# A minibinder against a YHS domain protein

A tryptophan on a strand of the target lies at the heart of this site, with arginine-rich loops to one side and a helix to the other. The target is a YHS domain protein from Paracoccaceae, possibly a single domain of it, and the binder is a 94-residue minibinder that meets it with strands and loops.

Target sequence: MTAGLATSLSVVGTPAQAGRAMFCTIEGLAIDGYDPVSYFSTQGPRRGRRDISVMWKGAIWRFATPKHRDMFELNPWALAPRYGAYCAYAMSQGILVPGSPRVWHLVNGRLYLTQDVEAHERWRKDMVSHIAKADVNWPAILLTERS

Starting binder: EDEEDEDEEDEEITEEEKKLFKKAIKLYKKKFGKDFNIEDMKFESDEDKNGDKLLELYNDEYSIILLFQKGKYYAMIPNIENKKEYDFYEIPLQ

All structures and binding outcomes here come from computation, not from experiment. Each mutant is made from the best design so far, called the incumbent, and is compared with it.

## The binder's loops and second strand

The first substitution is E61→D, in a binder loop where the glutamate only grazes target Q43. The mutant scores level with the incumbent, which stays. Aspartate is just as distant from Q43, and although binder D46 no longer packs against target Y34, shortening this peripheral side chain seems to matter little.

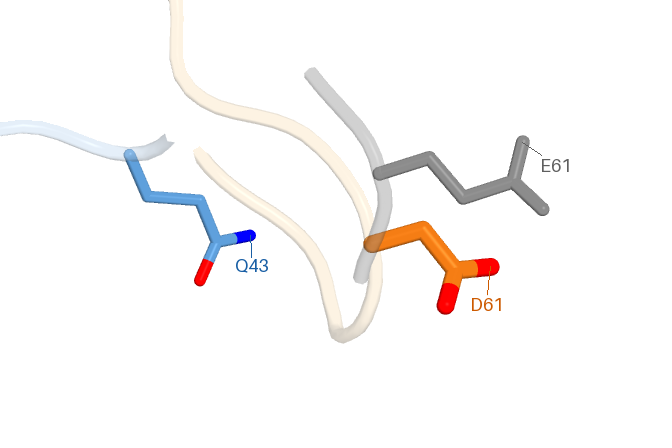
E61→D beside target Q43, with the old side chain in gray, the new one in orange and target residues in blue. Here and below, any dashes link polar atoms that lie close in one sampled model; the discussion ignores those that don't recur across predictions.

Y86→I alters another loop, where the binder's tyrosine makes a backbone hydrogen bond to target R124. The modelled interaction gets weaker, and the mutant has no reliable pose from which to read contacts. A backbone bond does not call for a particular side chain, so the cause may be the loss of a flat ring or the strain that a β-branched residue puts on the loop.

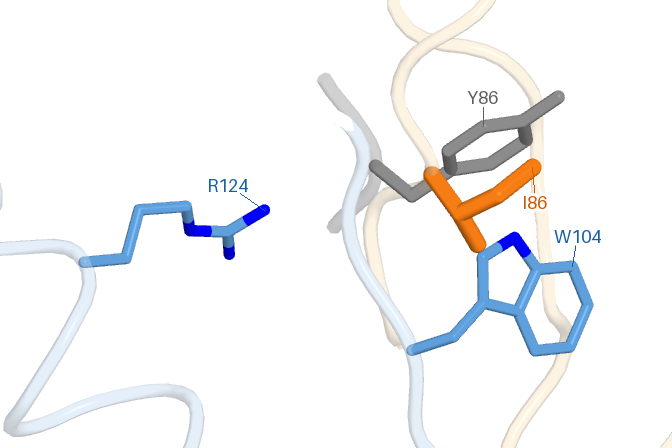
Y86→I with target W104 and R124.

On the binder's second strand, D52→G removes a side chain that lies at the edge of contact with target R102. This mutant scores below the incumbent and cannot be placed with confidence. So faint a contact hardly explains the drop. Glycine may loosen the strand, or the lost negative charge may have helped at a distance.

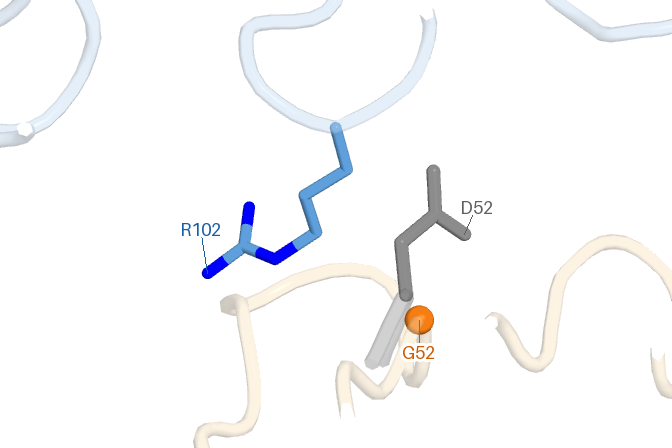
D52→G near target R102.

L54→E, on the same strand, replaces a leucine that rests against target Y34, R102 and W104. The score is essentially unchanged, and the leucine is kept. Glutamate hydrogen-bonds to Y34 in a shifted pose. Binder L67 now packs against R102, and binder D48 comes close to the like-charged target D32. Meanwhile binder D46 loses its packing on Y34 and R47, and binder Y58 leaves target R46. The gains and losses appear to cancel.

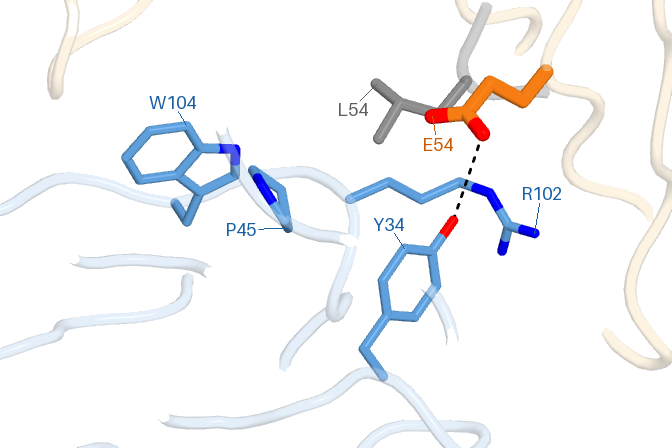
L54→E among target Y34, P45, R102 and W104.

E61→S returns to the binder glutamate that skims target Q43, this time removing the charge. The mutant ties with the incumbent and is not adopted. Serine also makes little contact, while packing is lost between binder D46 and target Y34 and between binder I65 and target W104. With aspartate and serine both tolerated, position 61 probably contributes little.

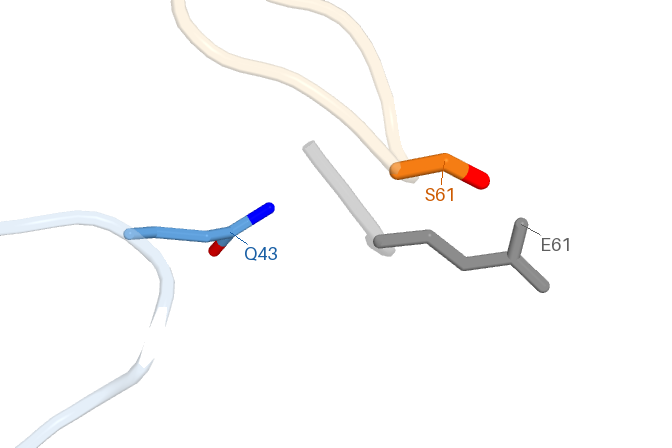
E61→S beside target Q43.

F88→K puts a flexible, charged chain in place of a binder loop phenylalanine that lies against V117 and H120 on the target's helix. The result scores below the incumbent, with no dependable binding geometry. The likely reason is that this partly nonpolar surface suits a broad ring better than a cation that needs to stay hydrated.

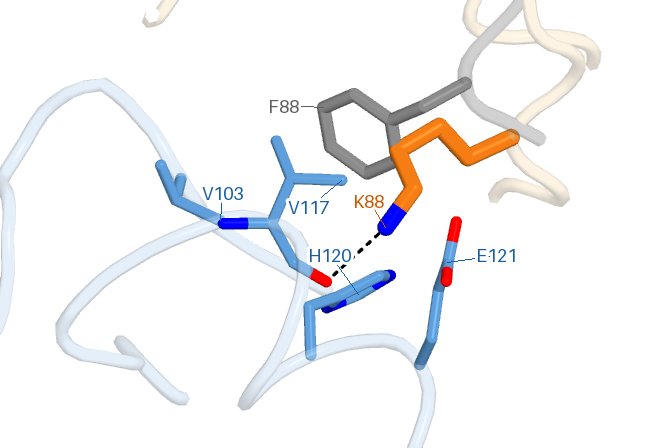
F88→K with target V103, V117, H120 and E121.

## The first-strand aspartates and position 86

Binder D48, on the first strand, packs against target R102 and forms a salt bridge with it. With D48→Y, the modelled interaction weakens and the pose becomes uncertain. Tyrosine can stack on an arginine, but it offers no negative charge and needs more room, and either could account for the decline.

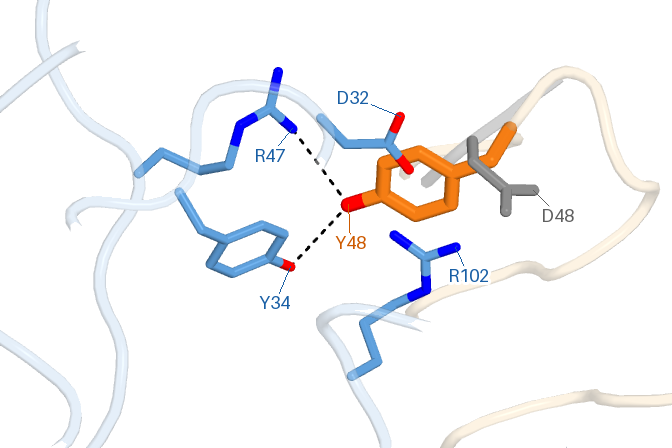
D48→Y with target D32, Y34, R47 and R102.

D46→T changes a well-connected neighbor on that strand. The binder's aspartate forms salt bridges with target R47 and R102, hydrogen-bonds to Y34 and packs against Y34 and R47, though it also sits near the like-charged D32. The mutant scores below the incumbent, and no trustworthy pose emerges. Threonine presumably cannot stand in for a carboxylate that reaches both arginines and the tyrosine.

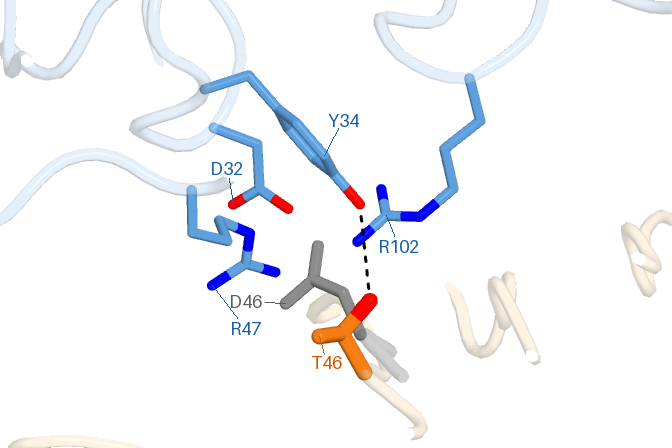
D46→T with target D32, Y34, R47 and R102.

Y86→H exchanges one ring for another at the binder position whose backbone bonds to target R124. The modelled interaction gets much stronger, and this mutant becomes the incumbent. Histidine packs against target W104 and H105 and hydrogen-bonds to the backbone of W104. Its compact, polar ring seems able to settle against the target's strand in a way that neither the larger tyrosine nor the nonpolar isoleucine does.

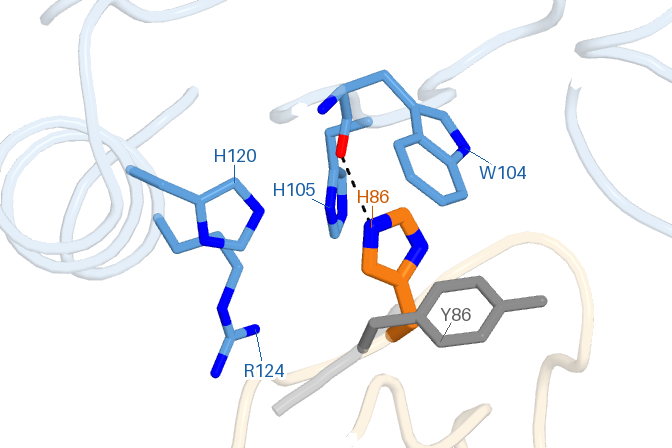
Y86→H with target W104, H105, H120 and R124.

With H86 carried forward, D46→E lengthens the binder side chain that engages target Y34, R47 and R102, while preserving its charge. The mutant scores far below the incumbent. Glutamate keeps its packing and salt bridge with R47 but loses Y34 and R102, and the pose moves. Binder H86 gains contact with target L106 but gives up its bond to the W104 backbone, and binder F88 comes off target V117. Taken with the threonine result, this suggests that position 46 needs both the charge and the short reach of aspartate.

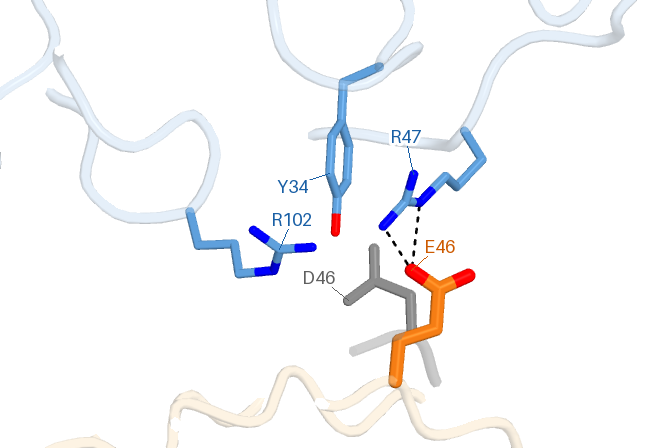
D46→E with target Y34, R47 and R102.

## The third strand and the rim

Q69→G strips the side chain from a glutamine on the binder's third strand, which hydrogen-bonds to the backbone of target Q115 and V117 and packs against D116. The modelled interaction is far weaker, and the binder's placement is unreliable. Glycine has nothing with which to reach the target's backbone, and it may also make the strand less stable.

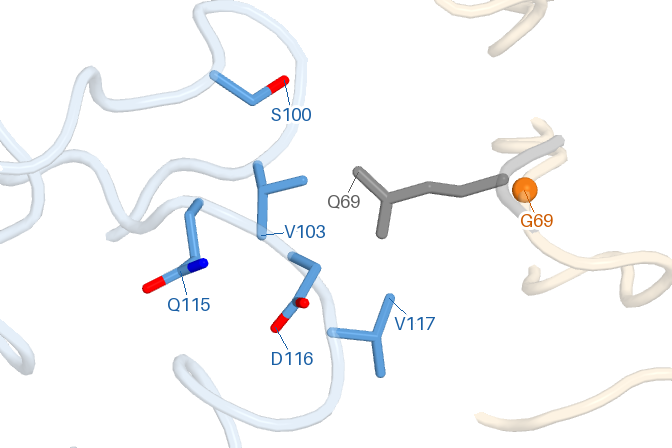
Q69→G, with the mutant laid onto the earlier design's pose, near target S100, V103, Q115, D116 and V117.

Q69→D puts a shorter, acidic side chain at the same binder position, facing target Q115, D116 and V117. It scores below the incumbent. Aspartate packs against D116 and V117 and keeps a bond to the V117 backbone, but not to Q115. Elsewhere, binder D46 loses its salt bridge with target R102, and binder Y58 loses contact with target R46. A neutral amide can both donate and accept hydrogen bonds, and it probably sits more comfortably beside D116 than another acid does.

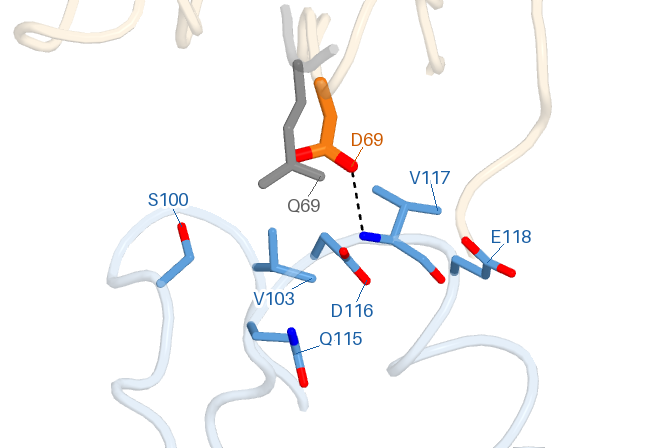
Q69→D with target S100, V103, Q115, D116, V117 and E118.

At the rim, K84→R swaps basic residues in a binder loop that just brushes target L106. The modelled interaction holds steady, so the incumbent stands. Arginine makes the same marginal contact, which suggests that neither side chain has much to do here.

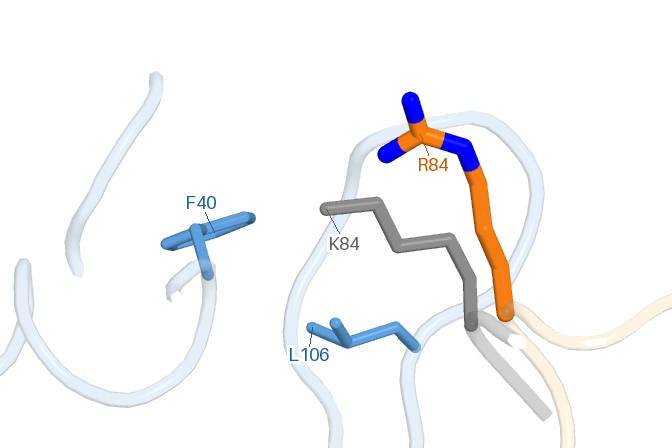
K84→R near target F40 and L106.

## The arginine-rich loops and the helix face

D48→H offers a small ring in place of the binder aspartate that packs and pairs with target R102. This mutant falls far below the incumbent and lacks a credible pose. Histidine, like tyrosine, adds bulk and removes the negative charge, so both results point to the value of the salt bridge.

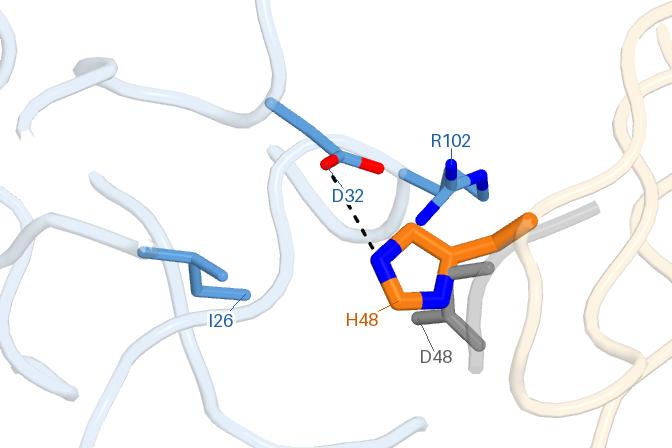
D48→H with target I26, D32 and R102.

E56→R reverses a charge on the binder's second strand. The glutamate forms a salt bridge with target R46 in the starting design, but in the incumbent it has only glancing contact with Q43, P45 and R46. The mutant scores far above the incumbent and takes its place. The new arginine packs against target R46 despite their like charges. Binder P78 gains contact with target G44, while binder Y58 loses its contact with R46. Arginines can stack through their flat guanidinium groups, and the binder's many acidic residues may soften the repulsion, but the contacts do not fully explain a gain this large.

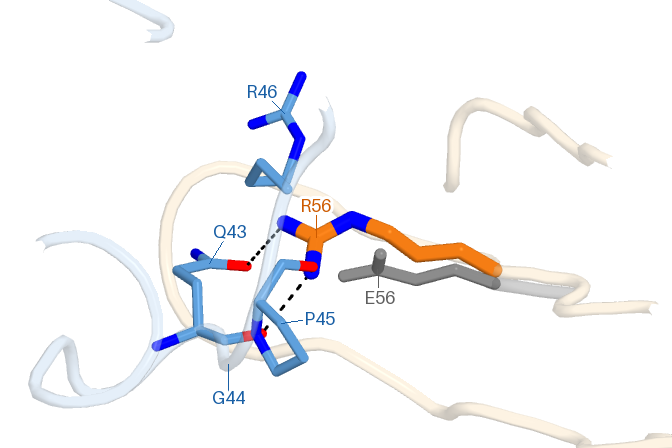
E56→R with target Q43, G44, P45 and R46.

F88→R is made on the design carrying H86 and R56, in which the binder's phenylalanine nestles against target V103, W104, V117 and H120. The modelled interaction gets weaker. Arginine retains only the packing on W104, and the pose shifts. Binder E90 picks up contact with target V117 and a hydrogen bond to H120, binder H86 trades target H105 for L106, and binder P78 leaves target Q43 and G44. As with lysine, a charged chain seems a poor replacement for the ring on this patch.

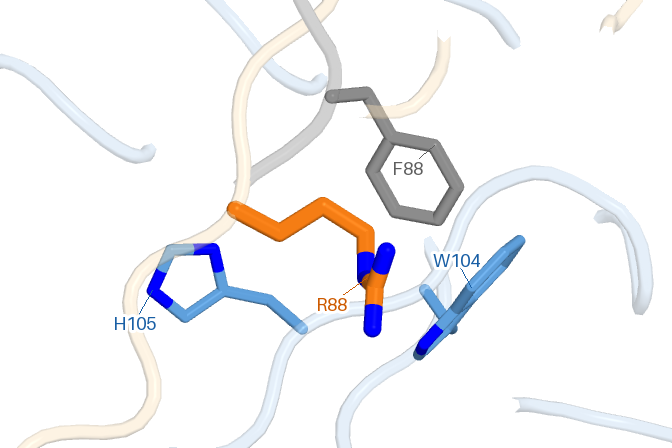
F88→R, with the old binder laid onto the new pose, beside target W104 and H105.

## What the target wants

The best design overall carries E56→R/Y86→H. It scores far above the starting binder, and its interface is predicted with confidence.

Final binder: EDEEDEDEEDEEITEEEKKLFKKAIKLYKKKFGKDFNIEDMKFESDEDKNGDKLLRLYNDEYSIILLFQKGKYYAMIPNIENKKEHDFYEIPLQ

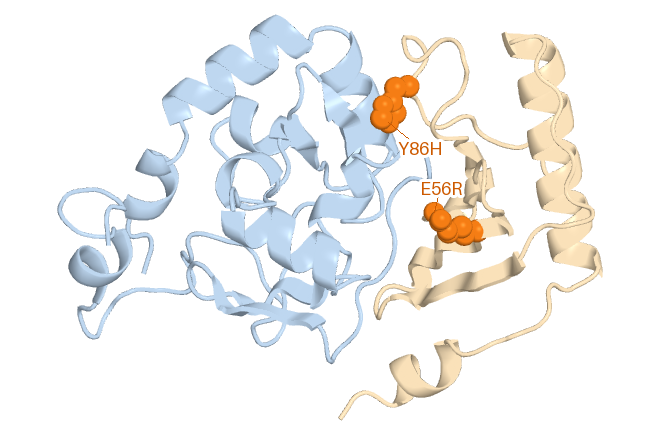
The final complex, with the target in pale blue, the binder in pale orange and the side chains that differ from the start as orange spheres.

The predictions favor short acidic side chains facing the target's Y34, R47 and R102. Binder D46 engages this whole group, and binder D48 pairs with R102. Threonine or even glutamate at 46 weakens the modelled interaction, as does tyrosine or histidine at 48. Target R46 is different: binder position 56 does better with an arginine packed against it than with glutamate, although binder E44 supplies a salt bridge to R46 in the final model.

Around target W104, the predictions favor rings of the right size. Histidine at binder position 86 lies against W104 and H105, and phenylalanine at 88 covers V103, W104, V117 and H120. Binder I65 and M76 also pack on the tryptophan, but they are untested. Beside target D116 and the V117 backbone, glutamine is the preferred residue among those tried at binder position 69.

Binder positions 54, 61 and 84 accept the substitutions tried with no predicted gain. The other changes to avoid, on these predictions, are isoleucine at 86, a positive charge at 88, an acid at 69, and glycine at strand positions 52 and 69.